Tuning an antibody Fv against an RRM domain of hnRNP M

The target, an RRM domain of human heterogeneous nuclear ribonucleoprotein M: STVFVANLDYKVGWKKLKEVFSMAGVVVRADILEDKDGKSRGIGTVTFEQSIEAVQAISMFNGQLLFDRPMHVKMDER

The starting antibody Fv: VH: QVQLVQSGAEVKKPGASVKVSCKASGYTSSLRFINWVRQAPGQGLEWMGEIIWQIDFAYYDEKFQGRVTMTRDTSISTAYMELSRLRSDDTAVYYCARSDLDDEEAFPYWGQGTTVTVSS VL: DIQMTQSPSFLSASVGDRVTITCRASQSIKTILAWYQQKPEKAPKRLIYKASTLQSGVPSRFSGSGSGTEFTLTISSLQPEDFATYYCQQLYERPYTFGQGTKLEIK

Co-folded model of the target and the binder:
């Protein structure tokens, strides 16, 4: 199961995103959404092995600061 | 095909709030960005902010921070822009514009516009 | 914030003329720039994105070029229906600012 993460500082790459979100579970994949020139849009996704881990990540990280910006973490319900 | 249909014209007094709706039809599996752009009479286009539909998170231009709220209701496929503490210089046509993640960072789809008049 | 400055603000030209509108960014936006055409009492219409990519259905007389801080929109042979106001917009970095516009009048 996957969560969206918004309001990320542009310095946050996929490695930092994976590092932070691994506190909630086993991260299968972390991605930063980028424009065609590789510039961050401040939005990412984190995919966990189990859906309960995604729920935990929302609880742990929504509203928490990363590089002085509060993250917005929401379940990908697509 | 994507269509954006906005709510009708509004006349408001200074100090009031206005909430403009933008009903989006046309499905996409990619992230959907609904942008709000306004245009005062005889003036240029001014970006106000965007809401990321699937995330329910909005980025605002700092000049509107604290007065604008962008939301959406997934059950009726509608985005909203609410502007509070209206002033006469908020008189403008308000447009919603949509891009999806794969639309190359530009706004290919626009609503018809909603005229908001703020007068005493 | 990235400021976008268009020139000229007003342009008058004859049918068949080659017209060039310039847009300057206050810092590099690489190629993340769009051009829009807006006719009176209508919503803007995207003409060009990524600085030089022509929107499907837009006549081939329209072209865009540039990168970094300097961009141009060119109409190679002006037609009567090209009477409109033209805007550039950078989408490199929020807020996604527009140029002030260029009003094109046809003689």

The site had two parts. On the target's strands, F4, A6, I43 and H72 offered a largely nonpolar surface to the first two heavy chain CDRs, with N7 and R78 on nearby loops. A highly charged loop carrying D35, K36, D37, K39 and R41 faced CDR-H3 and the light chain.

Binder residues are marked HC (heavy chain) or LC (light chain), unmarked residues are the target's, and numbering is sequential along each chain. All structures and effects on binding here were a prediction model's estimates, not measurements.

1. E to D at HC position 105 probably made no difference to predicted binding. HC E105 had rested against D35, whereas the shorter aspartate only grazed D35 and K36. New CDR-L1 contacts with K36 and D37 may have compensated. The starting design remained the parent sequence, the best so far and the base for the next mutant.

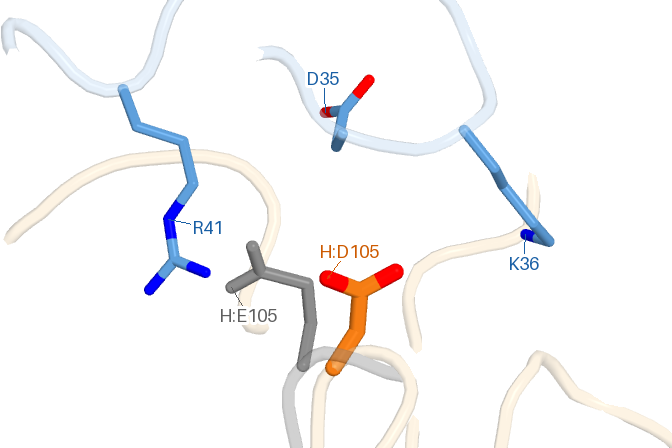
E to D at HC position 105, with the old side chain gray, the new one orange, and target residues D35, K36 and R41 blue. Each close-up shows one of several predicted models, with close polar atoms joined by dashes; the description keeps to bonds found in a majority of the models.

2. Owing to I to Y at HC position 55 and R to Y at LC position 94, the modelled complex weakened greatly. HC I55 had packed against F4 and A6, and LC R94 had hydrogen bonded to the R41 backbone. The mutant could not be placed reliably, so crowding by either tyrosine was only a guess.

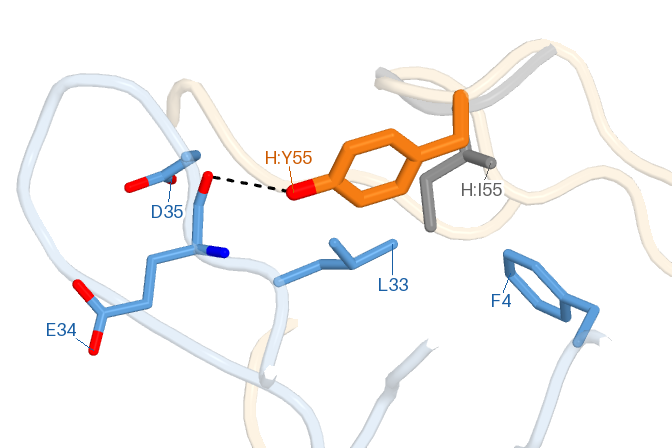
I to Y at HC position 55 near F4, L33, E34 and D35, with the old binder laid onto the new pose.

3. With I to L at HC position 55, F to Y at HC 57, D to E at HC 100 and R to N at LC 94, the binder was predicted to hold far less tightly. No dependable pose emerged. HC I55 and HC F57 had together covered F4, A6, N7 and H72, where even conservative changes might spoil the fit, but no substitution could be singled out.

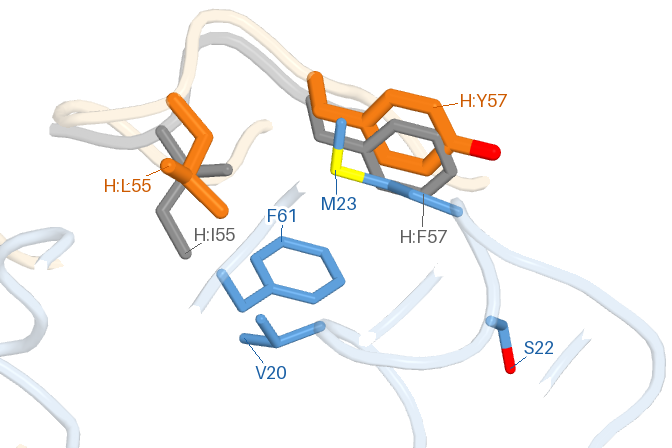
I to L at HC position 55 and F to Y at HC 57 near V20, S22, M23 and F61, with the old binder laid onto the new pose.

4. S to Y at HC position 29, K to G at LC 30, Y to K at LC 92 and Y to E at LC 96 were expected to weaken binding severely. The HC S29 backbone had bonded to R78, and LC Y92 had leaned on K39. A lysine facing K39 might be repelled, though the pose was too uncertain to tell.

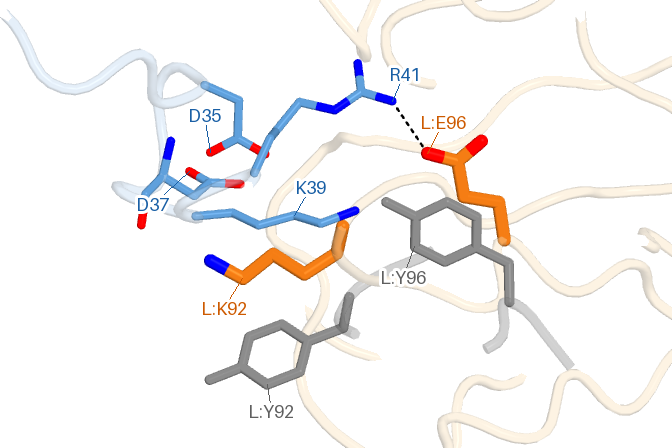
Y to K at LC position 92 and Y to E at LC 96, beside D35, D37, K39 and R41.

5. L to V at HC position 31 and E to D at LC 93 probably impaired binding in the model. HC L31 had packed against F4 and L33, while LC E93 had hardly reached K39. Both side chains became shorter, but without a trustworthy pose the cause stayed unclear.

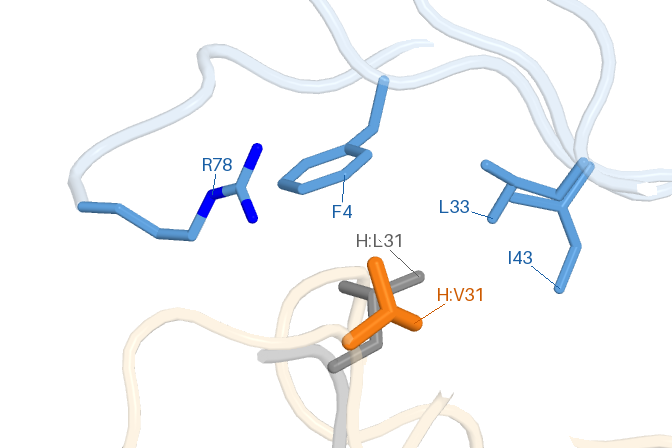
L to V at HC position 31, among F4, L33, I43 and R78.

6. Owing to Q to E at HC position 54 and E to D at HC 105, the predicted complex strengthened. HC E54 lay against F4 and R78 as the glutamine had, and HC D105 stayed against D35 despite their like charges. Since the latter substitution alone was neutral in mutant 1, HC E54 was the likelier contributor, perhaps because its charge complemented R78. This became the parent sequence.

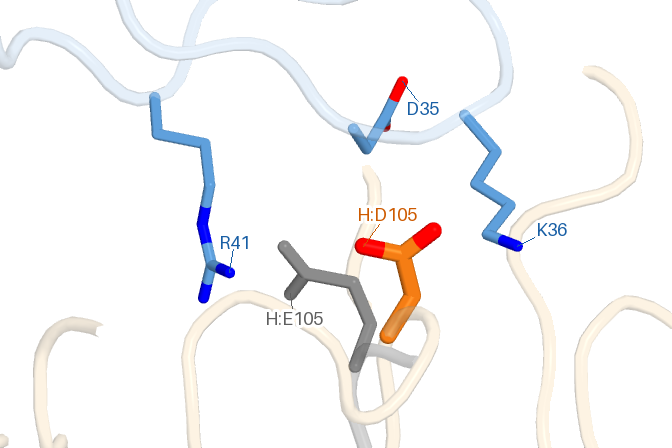
E to D at HC position 105, beside D35, K36 and R41.

7. With S to W at HC position 30 and E to D at HC 104, the modelled binder appeared to hold about as tightly. The tryptophan covered F4 and R78, where serine had only brushed R78. However, HC 104 gave up its salt bridge to K36 and HC L31 slipped off F4, so gains and losses may have cancelled. Neither substitution was kept.

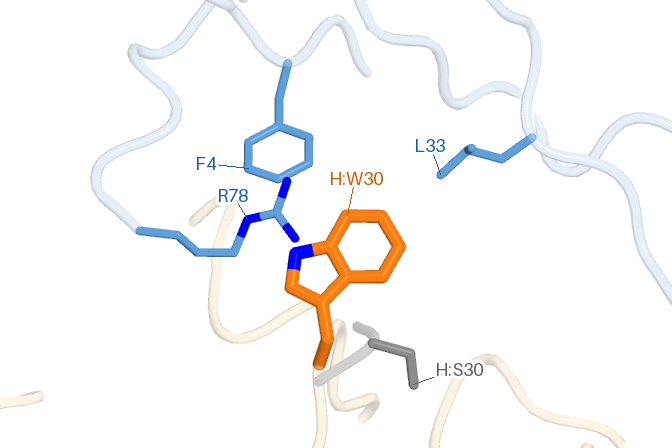
S to W at HC position 30, beside F4, L33 and R78.

8. L to V at HC position 31 and Y to Q at LC 92 were expected to leave binding much as it was. Valine drew back from F4 and L33, and glutamine from K39, but HC I55 gained packing with A6 and I43, and LC Y96 bonded to R41. The valine shared with mutant 5 thus seemed tolerable in this setting. The parent sequence stood.

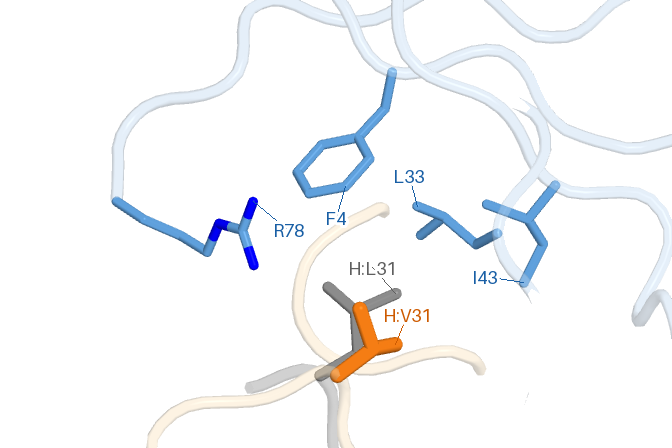
L to V at HC position 31, with F4, L33, I43 and R78.

9. I to Y at LC position 32 probably improved binding, as computed. Isoleucine had touched D37 and K39; tyrosine kept K39 and both packed against and hydrogen bonded to D35. A ring tipped with a hydroxyl plausibly suited this polar loop better than a plain hydrocarbon. CDR-H3 also gained backbone hydrogen bonds to R41, and the mutant became the parent sequence.

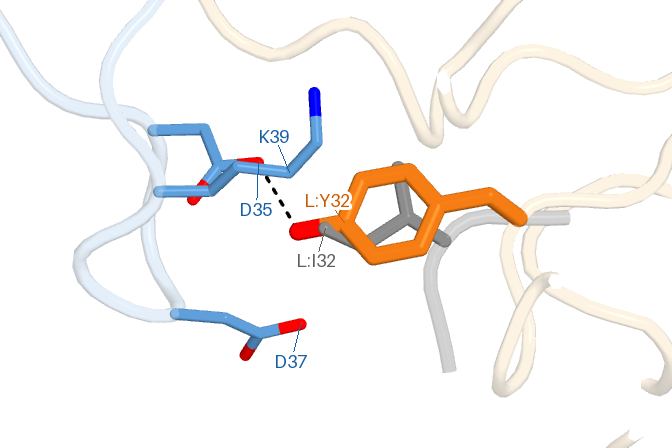
I to Y at LC position 32, beside D35, D37 and K39.

10. Owing to D to W at HC position 100 and D to H at HC 102, the computed complex weakened sharply. HC 100 kept its backbone bond to R41, but HC 102 traded a salt bridge with K36 for a bond to its backbone. HC D103 and LC R94 also lost their links to R41. Lost charge pairing or the tryptophan's bulk could have been responsible.

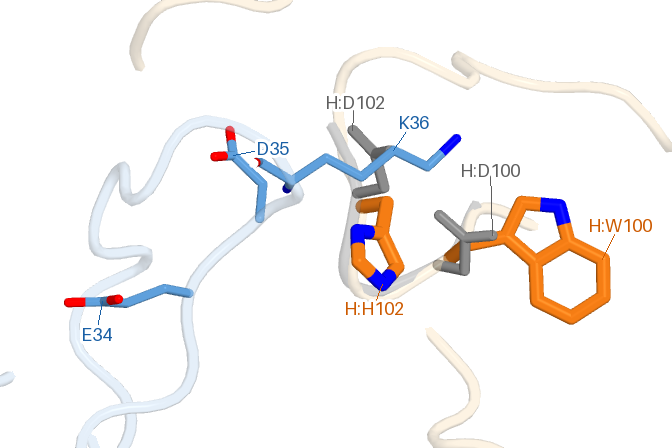
D to W at HC position 100 and D to H at HC 102, near E34, D35 and K36.

11. With F to N at HC position 57 and Y to W at LC 32, the binder was predicted to bind much less tightly, and its placement became uncertain. Asparagine removed the ring that had covered A6, N7 and H72, while the larger tryptophan lacked the hydroxyl suited to bonding with D35. Either could have mattered.

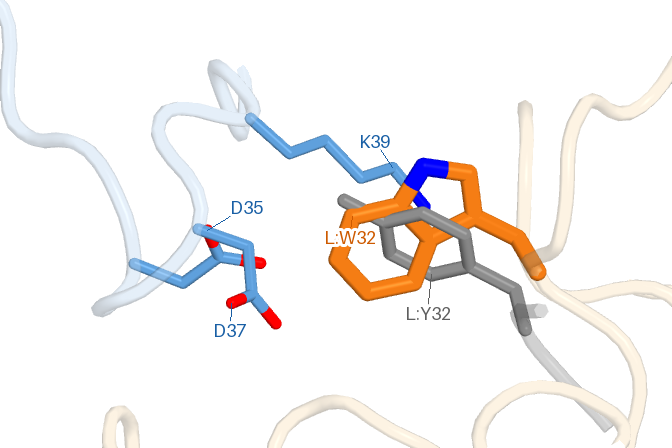
Y to W at LC position 32, beside D35, D37 and K39.

12. D to L at HC position 102, E to D at HC 104, L to D at LC 91 and Y to D at LC 92 were expected to improve binding slightly. The HC substitutions eased like-charge approaches to D35 and D37 but sacrificed a salt bridge to K36. LC D92 formed one with K39, and both new LC aspartates bonded to R41 through their backbones. Shifting negative charge toward these basic residues may have helped. All four entered the parent sequence.

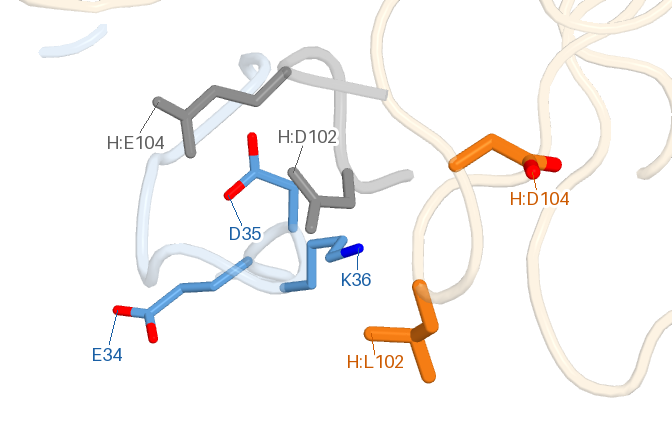
D to L at HC position 102 and E to D at HC 104 near E34, D35 and K36, with the old binder laid onto the new pose.

13. I to L at HC position 55 and D to E at HC 105 probably impaired predicted binding badly. Leucine retained the packing with F4 and A6 and the backbone bond to H72. HC E105 touched K36 without the aspartate's salt bridge, and LC D91 lost its bond to R41. These modest differences did not explain so large a drop.

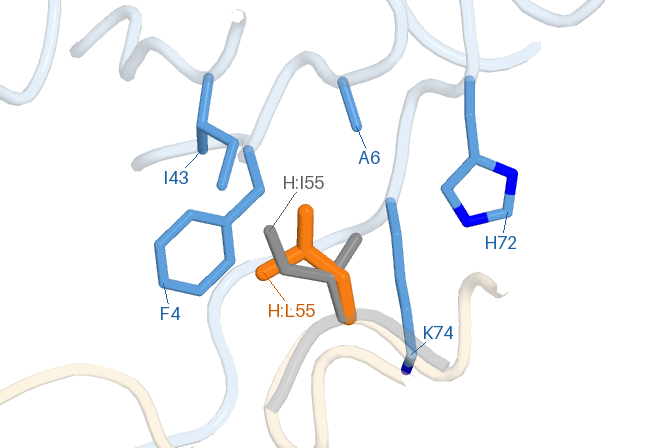
I to L at HC position 55, among F4, A6, I43, H72 and K74.

14. After F to S at HC position 57 and K to L at LC 30, the modelled complex stayed about as stable. Serine let go of A6 and N7 but hydrogen bonded to H72, while the neighboring backbone engaged K74. Leucine removed a positive charge near K39. These changes may have offset the missing ring, and the parent sequence was retained.

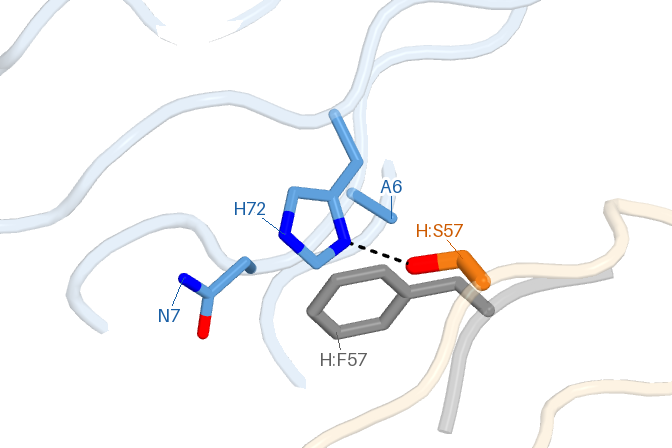
F to S at HC position 57, beside A6, N7 and H72.

15. With I to Q at HC position 55, Y to H at HC 59, D to E at LC 91 and D to S at LC 92, the modelled binder appeared to hold less tightly. The pose shifted, and HC Q55 left A6 for hydrogen bonds with K74, D76 and E77. HC H59 lost the tyrosine's grip on N7, and LC S92 had no salt bridge to K39. The new polar contacts apparently did not cover these losses.

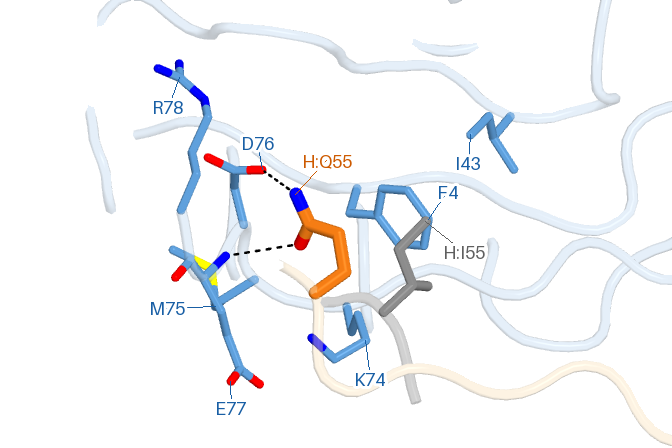
I to Q at HC position 55, with F4, I43 and K74 through R78.

16. T to S at HC position 28 and D to S at HC 103 were expected to improve binding. Before and after, HC 28 had no stable contact and HC 103 only skimmed K36, so the effect was presumably indirect. CDR-H3 may have settled differently: HC L101 gained a backbone-to-backbone bond with K36, HC D105 packed against K36, and nearby LC Y32 met D37. This became the parent sequence.

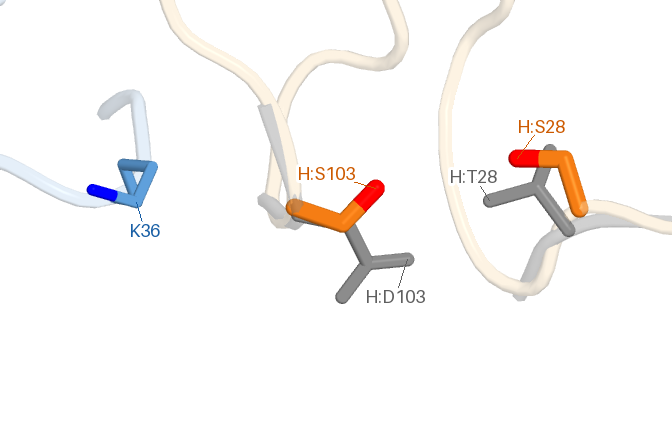
T to S at HC position 28 and D to S at HC 103, with K36.

17. D to V at HC position 105 and Y to I at LC 32 probably impaired binding in the model. Valine could not keep the salt bridge to K36, and isoleucine held K39 but lost D37. LC D92 also lost its bonds to K39. This agreed with the preference for tyrosine in mutant 9, though both substitutions may have contributed.

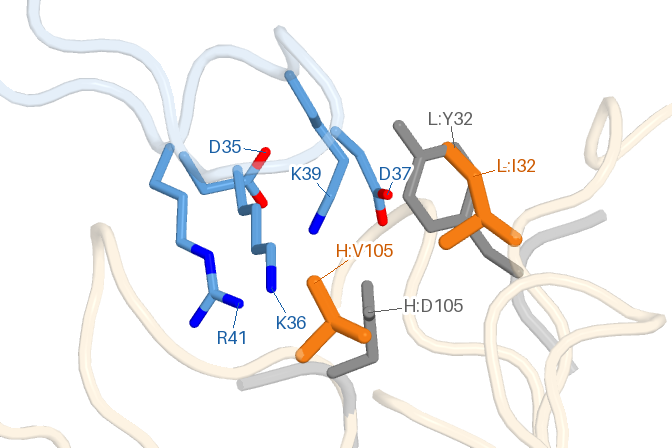
D to V at HC position 105 and Y to I at LC 32, near D35, K36, D37, K39 and R41.

18. Owing to Y to Q at HC position 59 and S to N at HC 103, the predicted complex weakened. HC Y59 had packed against N7 and bonded to its backbone, whereas glutamine scarcely reached it. HC I55 also lost its hold on A6 and H72. HC 103 remained marginal, making the missing tyrosine the likelier, though unproven, cause.

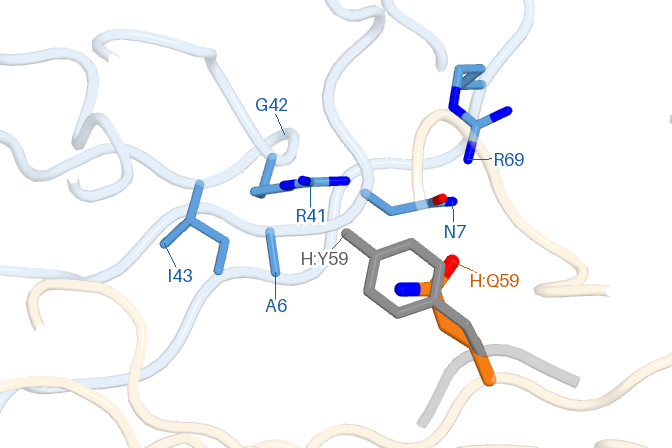
Y to Q at HC position 59, among A6, N7, R41, G42, I43 and R69.

Mutant 16 was the best overall, with far better predicted binding than the start. It carried S28, E54, L102, S103, D104 and D105 on the HC, and Y32, D91 and D92 on the LC.

Its sequence: VH: QVQLVQSGAEVKKPGASVKVSCKASGYSSSLRFINWVRQAPGQGLEWMGEIIWEIDFAYYDEKFQGRVTMTRDTSISTAYMELSRLRSDDTAVYYCARSDLLSDDAFPYWGQGTTVTVSS VL: DIQMTQSPSFLSASVGDRVTITCRASQSIKTYLAWYQQKPEKAPKRLIYKASTLQSGVPSRFSGSGSGTEFTLTISSLQPEDFATYYCQQDDERPYTFGQGTKLEIK

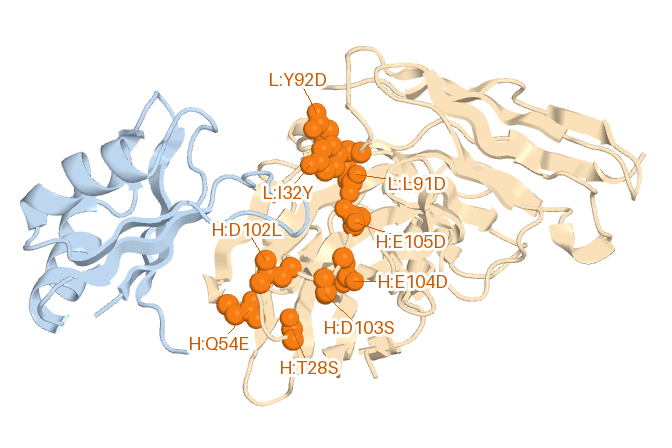
The whole final complex, with the target pale blue, the binder pale orange, and side chains that differ from the start as orange spheres.

Over the target's strands, the predictions favored nonpolar side chains: HC L31, HC F33, HC I52 and HC I55 together covering F4, A6 and I43. At the edges, they favored an acid at HC 54 beside R78 and a tyrosine at HC 59 reaching N7. HC 31 and HC 57 showed some latitude, accepting valine and serine respectively in particular combinations.

Along the charged loop, they favored tyrosine at LC 32, aspartates at HC 105 and LC 92 to pair with K36 and K39, and a lysine at LC 50 opposite D37. Hydrogen bonds involving backbone atoms tied HC L101 to K36 and CDR-L3 to R41. Placement of charge seemed to matter more than its amount, since CDR-H3 shed acids in both improved and weakened mutants.

The predictions argued against replacing HC I55, HC Y59, LC Y32 or LC R94, putting a positive charge at LC 92, or introducing rings at HC 100 and HC 102 together. Each of those changes came with other substitutions, so these cautions remained inferences from combined effects.